# Shaping a minibinder against a Streptosporangium transcriptional regulator

The target is a helix-turn-helix transcriptional regulator from Streptosporangium, or possibly one domain of it.

Target sequence: MRTRVVVDSSSGAAGFPESVELRVDPLISERFLMIDGRVAMTGHTSRMAVVRTPALVTLLGELFERVWSQAEPRRREREPLSSLTDQERTVLRMSAEGLTDEVIARHLGLTSRTVRRHMATVMERVGAQSRFQAGVRIAKAGIV

Starting binder: MSEAKRVLLEVLRRDFGIPEEELRGMSTESLALAFVMAAVRVRRSSSSSSSSLSIDLIIPLDR

In silico complex, binder last:
Amino acid sequence: MRTRVVVDSSSGAAGFPESVELRVDPLISERFLMIDGRVAMTGHTSRMAVVRTPALVTLLGELFERVWSQAEPRRREREPLSSLTDQERTVLRMSAEGLTDEVIARHLGLTSRTVRRHMATVMERVGAQSRFQAGVRIAKAGIV
Amino acid sequence: MSEAKRVLLEVLRRDFGIPEEELRGMSTESLALAFVMAAVRVRRSSSSSSSSLSIDLIIPLDR
Repeated sequence: MRTRVVVDSSSGAAGFPESVELRVDPLISERFLMIDGRVAMTGHTSRMAVVRTPALVTLLGELFERVWSQAEPRRREREPLSSLTDQERTVLRMSAEGLTDEVIARHLGLTSRTVRRHMATVMERVGAQSRFQAGVRIAKAGIV
Repeated sequence: MSEAKRVLLEVLRRDFGIPEEELRGMSTESLALAFVMAAVRVRRSSSSSSSSLSIDLIIPLDR
């Protein structure tokens, strides 16, 4: 799976996991999403169009590649919530990449209970009721 | 509801098993981000299974 994101500022890049290839281009003005080279969505927030016509999808993919090629690679991701401890940020980042609490605990030399406690703290801070919602809120907060 | 929002909601529900209740009130932009995050999670657990092999996103953050 390849996930590529172009944002218009470095400050907005902080909310994306390291597994996302991220670049910055301050001149972008349109929203674009391509799924698996088969469906594209493009336009402004109030006027997004869905495109499924194969020839048009191919052309839109080529336009994305040109934007991508001219966009600057992002330096290392900033932590999205500066009030979190380094360990809490690491747990959040790994959870956002889909790792289970047990896997995170093993990688960090922690217990699964400690990992769950860190996640509870993060969820409380961002007002999320699920880990999925927390991940979305963190990504959005890094964009704002 | 815009067609883009309907497509994103359907993909998130159908392909990633996320209940529509968890997605209520989310903007199209937030749903696109949710899709990116869900796709990353699937890659970590089962990368060989794929109805979606790539995601390309351009998102201006000023608005």

All structures and binding outcomes described here are computed predictions, not measurements.

## The binder's strand and the edges of its helices

Trial 1 changes binder Glu3 to Lys and Ser54 to Tyr. Glu3, in the first helix, rests on target Val50 and forms a salt bridge with target Arg52, while Ser54, in the strand, pairs with the backbone of target Asp36. The predicted call on binding is unchanged, so the starting binder remains the working design. Lys3 gives up the salt bridge, and Tyr54 lies against target Arg2 and adds hydrogen bonding to target Asp36. Loss and gain may cancel, or both may be minor.

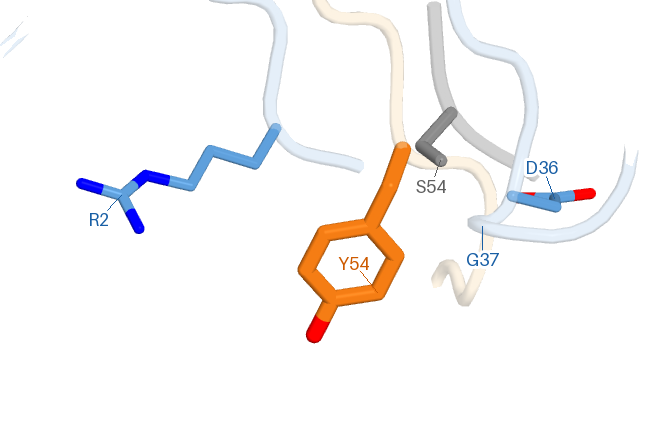
Binder Ser54 to Tyr, with the old side chain gray, the new one orange, and target Arg2, Asp36 and Gly37 blue. Throughout, dashed lines are the polar contacts of just the one model drawn; only those that persist from model to model count as bonds in the text.

Trial 2 changes binder Leu57 to Gln, Ile58 to Val and Ile59 to Phe, all strand residues that pair with the target's backbone. Leu57 also touches target Val5 and Leu33, and Ile58 nestles among target Val6, Ile28, Phe32, Phe64 and Val67. If tested, this variant should come out behind the working design. It cannot be docked reliably, but a polar group at 57, a shorter side chain at 58 or a bulky ring at 59 could each disturb the fit.

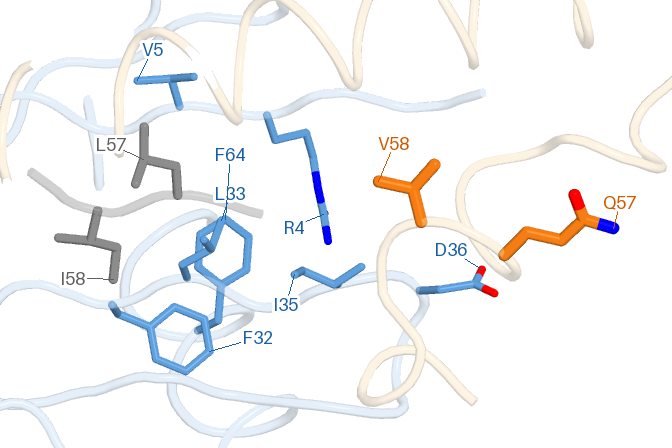
Binder Leu57 to Gln and Ile58 to Val, laid onto the earlier pose, near target Val5, Phe32, Leu33 and Phe64.

Trial 3 changes binder Glu22 to Asp and Arg44 to Lys. Glu22, in a loop, grazes target Ser130 and Phe132, and Arg44, in the second helix, leans on target Glu97 and Leu99. When introduced into this binder, the pair has essentially no effect on predicted binding and is not kept. Asp22 only brushes target Ser130, and Lys44 target Ser19, which suggests that the arginine's packing contributes little.

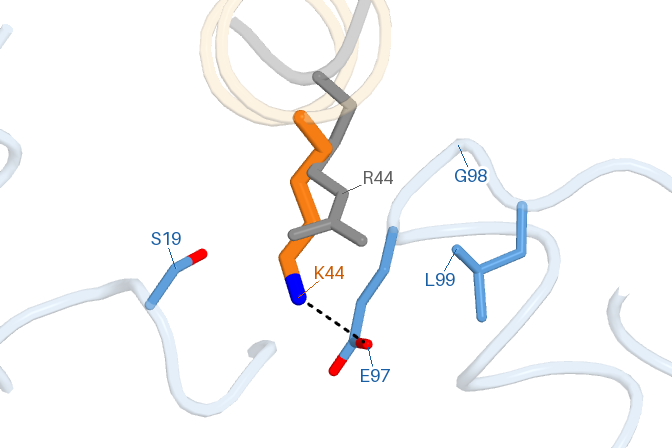
Binder Arg44 to Lys, with target Ser19, Glu97 and Leu99.

Trial 4 changes binder Arg43 to His, Ile55 to Met and Asp56 to Thr. Arg43, in the second helix, touches target Met1. Besides pairing through their backbones, Ile55 contacts target Thr3, and Asp56 meets target Phe64 and forms a salt bridge with target Arg4. With these changes, modelled binding weakens. No dependable pose emerges. Threonine cannot make the salt bridge, which is one plausible cause, but the other changes may share the blame.

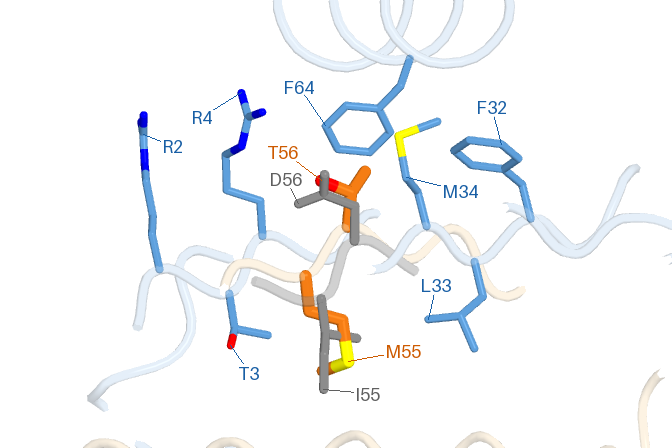
Binder Ile55 to Met and Asp56 to Thr, with target Thr3, Arg4, Met34 and Phe64.

Trial 5 reverses two binder charges, Glu22 to Lys and Arg41 to Glu. Glu22 skims target Ser130 and Phe132, and Arg41, in the second helix, just reaches target Ser95, Glu97 and Gly98. As a result of the changes, predicted affinity is neither gained nor lost, and the working design stands. Neither new side chain holds a lasting contact, consistent with their peripheral location.

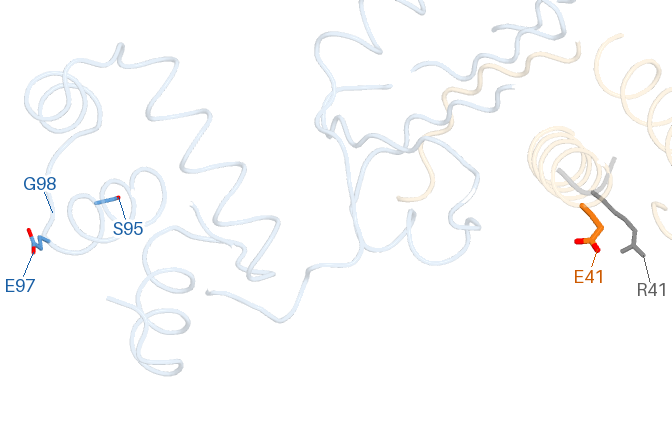
Binder Arg41 to Glu, with target Ser95, Glu97 and Gly98.

Trial 6 changes binder Glu29 to Asp and Ser54 to Arg. Glu29, in the second helix, forms a salt bridge with target Arg31, and Ser54 pairs with target Asp36. What happens to predicted binding is that it goes up sharply, and both changes enter the working design. The shorter Asp29 keeps the salt bridge and also presses against target Arg31. Arg54 adds hydrogen bonding to target Asp36, whose negative charge may suit it despite the nearby positive target Arg4. Tyr54 gains similar bonding in trial 1 without net benefit, so the contacts only partly explain the gain, and neither change can be credited alone.

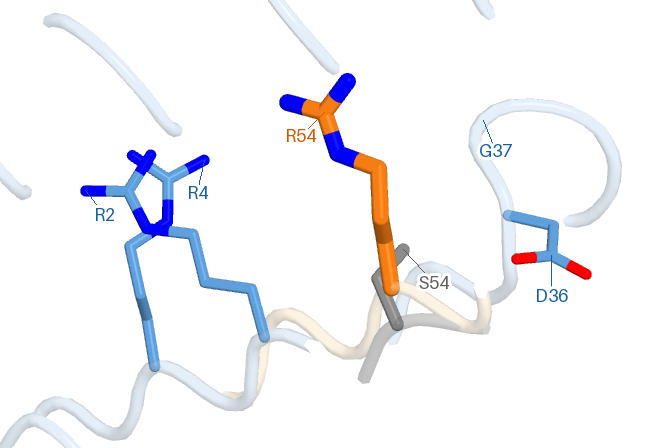
Binder Ser54 to Arg, with target Arg2, Arg4 and Asp36.

## The second helix and the target's nonpolar surfaces

Trial 7 changes binder Glu22 to Thr, Phe35 to Trp and Leu57 to Tyr. Glu22 hardly meets the target, whereas Phe35, in the second helix, covers target Leu33 and Ile35, and Leu57 covers target Val5 and Leu33. The predicted call is binding greatly weakened relative to the working design. The binder's placement becomes uncertain, perhaps because two enlarged side chains compete for the space over target Leu33.

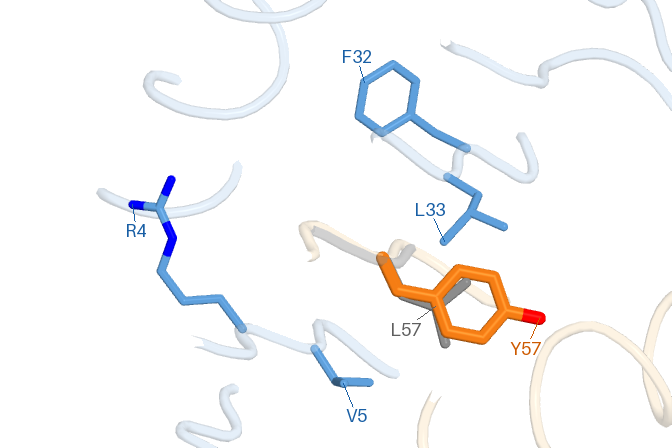
Binder Leu57 to Tyr, with target Arg4, Val5, Phe32 and Leu33.

Trial 8 changes binder Ala34 to Met and Arg43 to Leu, both in the second helix. Ala34 sits against target Phe132 and Val136, and Arg43 against target Met1. If tested, the pair is expected to fall far behind the working design. There is no trustworthy pose to inspect. Methionine may be too large for the alanine's space, or the arginine may matter, since trial 4 also removes it and loses ground.

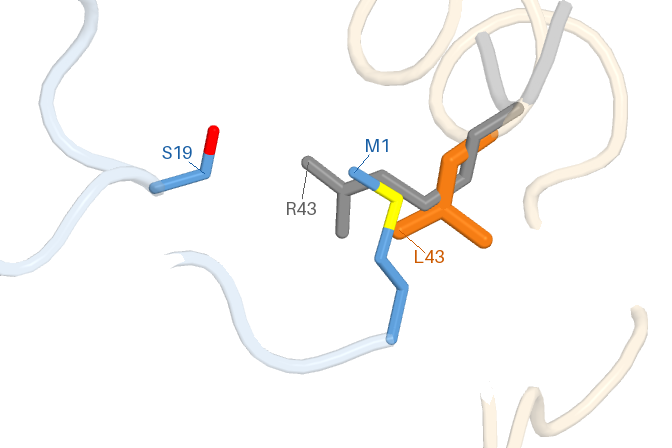
Binder Arg43 to Leu, with target Met1 and Ser19.

Trial 9 changes only binder Arg41 to Leu. The arginine lightly touches target Ser95 and Ala96. When introduced, leucine is predicted to impair binding. It finds no stable partner, and neighboring binder Val40 shifts from target Pro17 to target Met1 and Thr3. Lost positive charge is a doubtful explanation, because glutamate is tolerated here in trial 5. An exposed position may prefer a polar residue, but the contacts do not settle it.

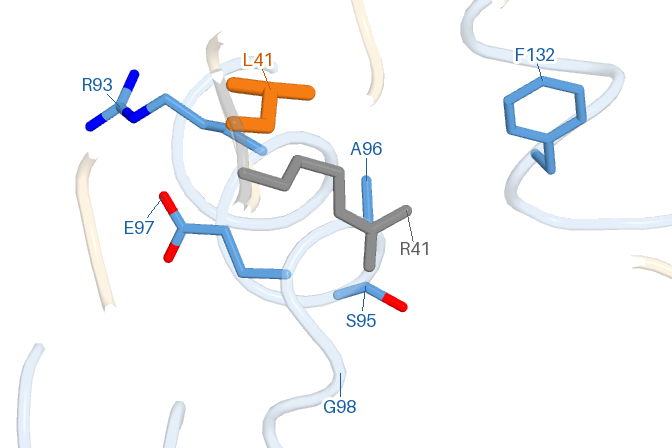
Binder Arg41 to Leu, with target Ser95, Ala96 and Glu97.

Trial 10 changes binder Ala32 to Met in the second helix, where the alanine scarcely reaches target Leu33. With this change, computed binding improves, and Met32 joins the working design. It extends across target Arg31, Leu33 and Met48, although binder Ala4 loses its packing with target Met41, and binder Asp29 its packing with target Arg31. The long, flexible side chain probably fills space that a methyl group leaves empty.

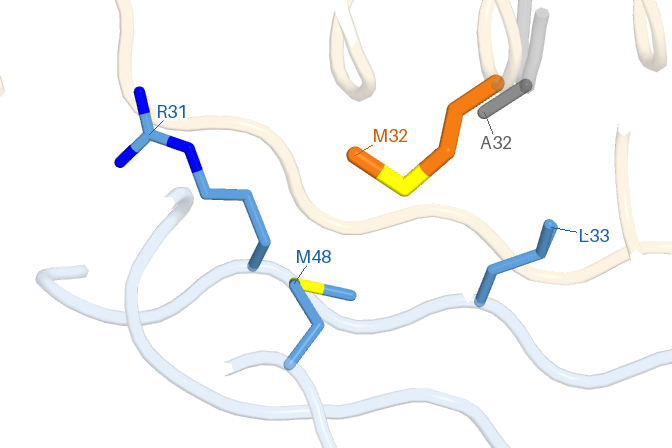
Binder Ala32 to Met, with target Arg31, Leu33 and Met48.

Trial 11 changes binder Met32 to Phe, Val40 to Ile and Ile58 to Arg. Met32 holds the contacts just described, Val40 touches target Pro17, and Ile58 occupies the nonpolar cluster around target Phe32 and Phe64. As a result of the changes, much predicted affinity is lost. No convincing complex is modelled. Burying arginine's charge among nonpolar side chains seems the likeliest cost, though a rigid ring at 32 may also fit poorly.

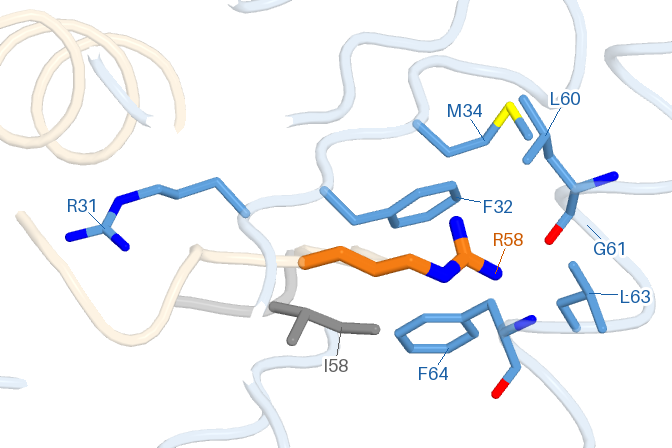
Binder Ile58 to Arg, laid onto the earlier pose, near target Phe32, Met34, Leu60 and Phe64.

## The binder's tail and the target's N-terminal region

Trial 12 changes binder Met37 to Gly and Pro60 to Ala. Met37, in the second helix, rests on target Pro17, and Pro60, just past the strand, lies along target Ile28 through Arg31. What happens to modelled binding is that it drops steeply. Gly37 keeps no firm contact, and Ala60 touches target Asp8 instead. Binder Leu61 also leaves target Val7, and binder Arg63 approaches the like charge of target Arg31. Both changes remove packing surface and add backbone freedom, which may loosen helix and tail.

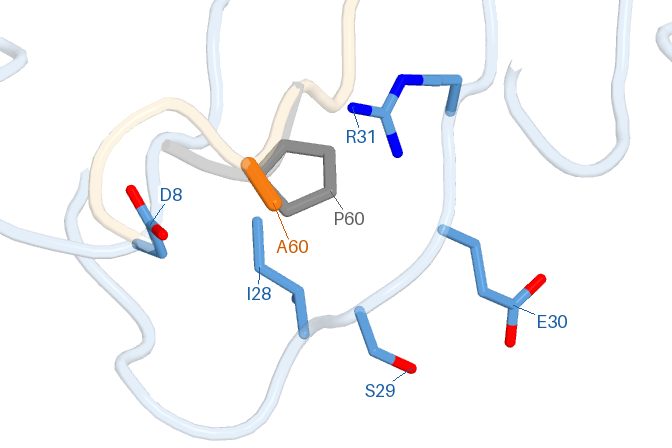
Binder Pro60 to Ala, with target Asp8 and Ile28 through Arg31.

Trial 13 changes binder Asp29 to Ser, Ala38 to Leu and Val40 to Ile along the second helix. Asp29 pairs its charge with target Arg31, Ala38 grazes target Phe132, and Val40 meets target Pro17. The predicted call is weakened binding. Ser29 offers target Arg31 only a hydrogen bond, Leu38 has no consistent partner, and Ile40 adds contact with target Met1. Losing the salt bridge, or exposing a leucine, may outweigh the packing gained here and elsewhere.

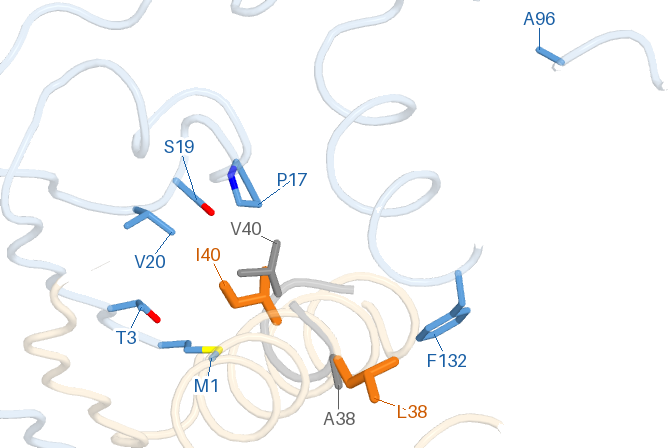
Binder Val40 to Ile and Ala38 to Leu, with target Met1, Pro17 and Phe132.

Trial 14 changes binder Val40 to Glu and Asp62 to Asn. Val40 touches target Pro17, and Asp62, in the tail, makes a backbone hydrogen bond with target Asp8, bringing like charges close. If tested, this variant should come out ahead of the working design, and both changes are carried forward. Glu40 lies against target Met1 and Val20 and hydrogen-bonds to target Thr3 and Ser19. Asn62 gains hydrogen bonds with target Asp8 and Ser9. A carboxylate suits hydroxyl partners and a neutral amide relieves repulsion, so either change or both may be responsible.

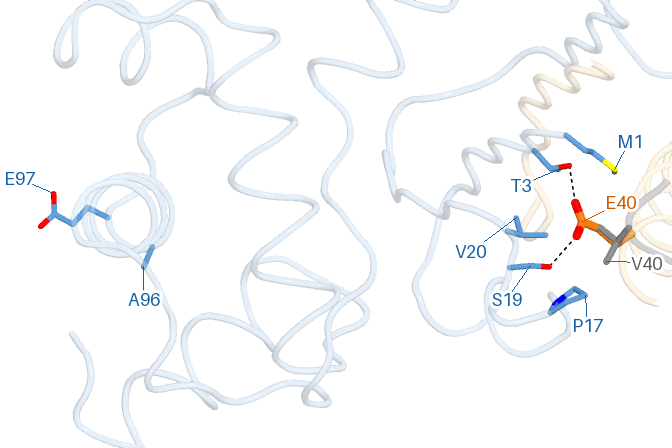
Binder Val40 to Glu, with target Met1, Thr3, Ser19 and Val20.

## The helix flanks and the linker

Trial 15 changes binder Val11, Thr28 and Leu33 each to Ile. Val11, in the first helix, has no regular target contact. In the second helix, Thr28 brushes target Thr45 and Met48, and Leu33 rests on target Phe16. When introduced together, the changes improve predicted binding, and all are kept. Binder Ile11 just reaches target Ile35, binder Ile28 settles against target Thr45, and binder Ile33 stays on target Phe16. Added nonpolar bulk may tighten the fit, though no single change is isolated.

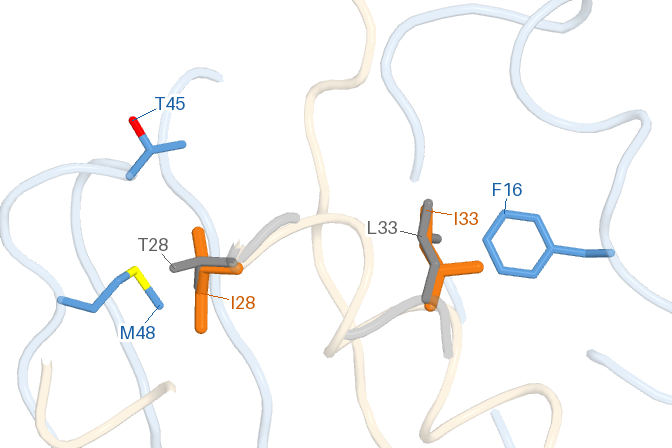
Binder Leu33 to Ile and Thr28 to Ile, with target Phe16, Thr45 and Met48.

Trial 16 changes binder Leu9 to Ile and Leu53 to Met. Leu9, in the first helix, lacks a persistent target contact, while Leu53, in the linker before the strand, touches target Met1 and Asp36 and pairs with the backbone of target Arg2. With these changes, predicted binding holds steady, and neither is adopted. Ile9 remains unengaged and Met53 reproduces the leucine's contacts, so the swaps appear to alter little.

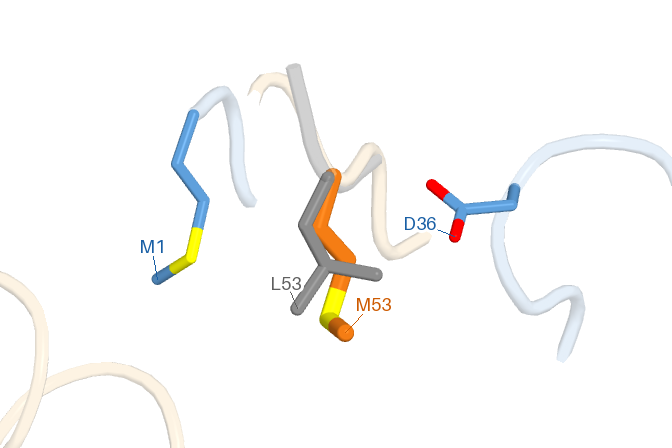
Binder Leu53 to Met, with the old binder laid onto the new pose, near target Met1 and Asp36.

## What the target wants from a binder

The best design overall is that of trial 15, predicted to bind far better than the start. It carries Val11 to Ile, Thr28 to Ile, Glu29 to Asp, Ala32 to Met, Leu33 to Ile, Val40 to Glu, Ser54 to Arg and Asp62 to Asn.

Final binder: MSEAKRVLLEILRRDFGIPEEELRGMSIDSLMIAFVMAAERVRRSSSSSSSSLRIDLIIPLNR

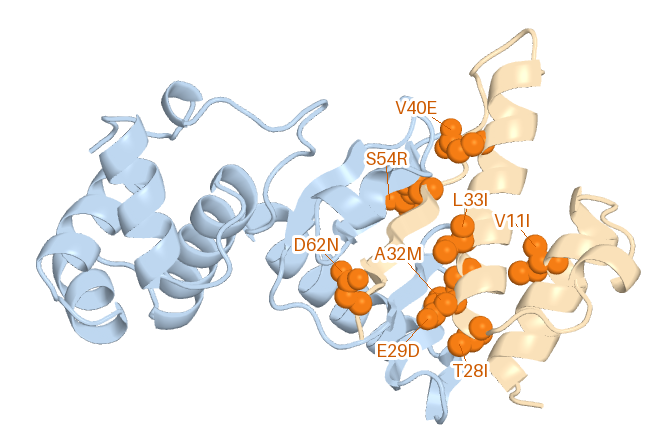
The final complex, with the target pale blue, the binder pale orange, and side chains that differ from the start as orange spheres.

The predictions favor a binder strand that pairs with target Arg2 to Val6 on one side and target Phe32 to Asp36 on the other. Binder Leu57 and Ile58 supply aliphatic side chains for the nonpolar surfaces there, Asp56 an acid for target Arg4, and Arg54 a base near target Asp36. In the binder's tail, they favor rigid Pro60 and a neutral hydrogen-bonding side chain at 62, beside target Asp8.

On the binder's second helix, the clearest preference is for a long, flexible nonpolar residue at 32, over target Leu33. Grouped changes also support a short acid at 29 for target Arg31, isoleucines at 28 and 33, Met37 on target Pro17, and glutamate at 40 for target Thr3 and Ser19.

The predictions disfavor variants that put polar, charged or oversized residues at binder positions 57 and 58, enlarge Ala34 or Phe35, replace Arg43, trim Met37 and Pro60, or remove the acids at 29 and 56, although each of these is seen only alongside other changes. Leucine at binder position 41 is disfavored on its own, suggesting that added nonpolar bulk needs both room and a target surface to meet it.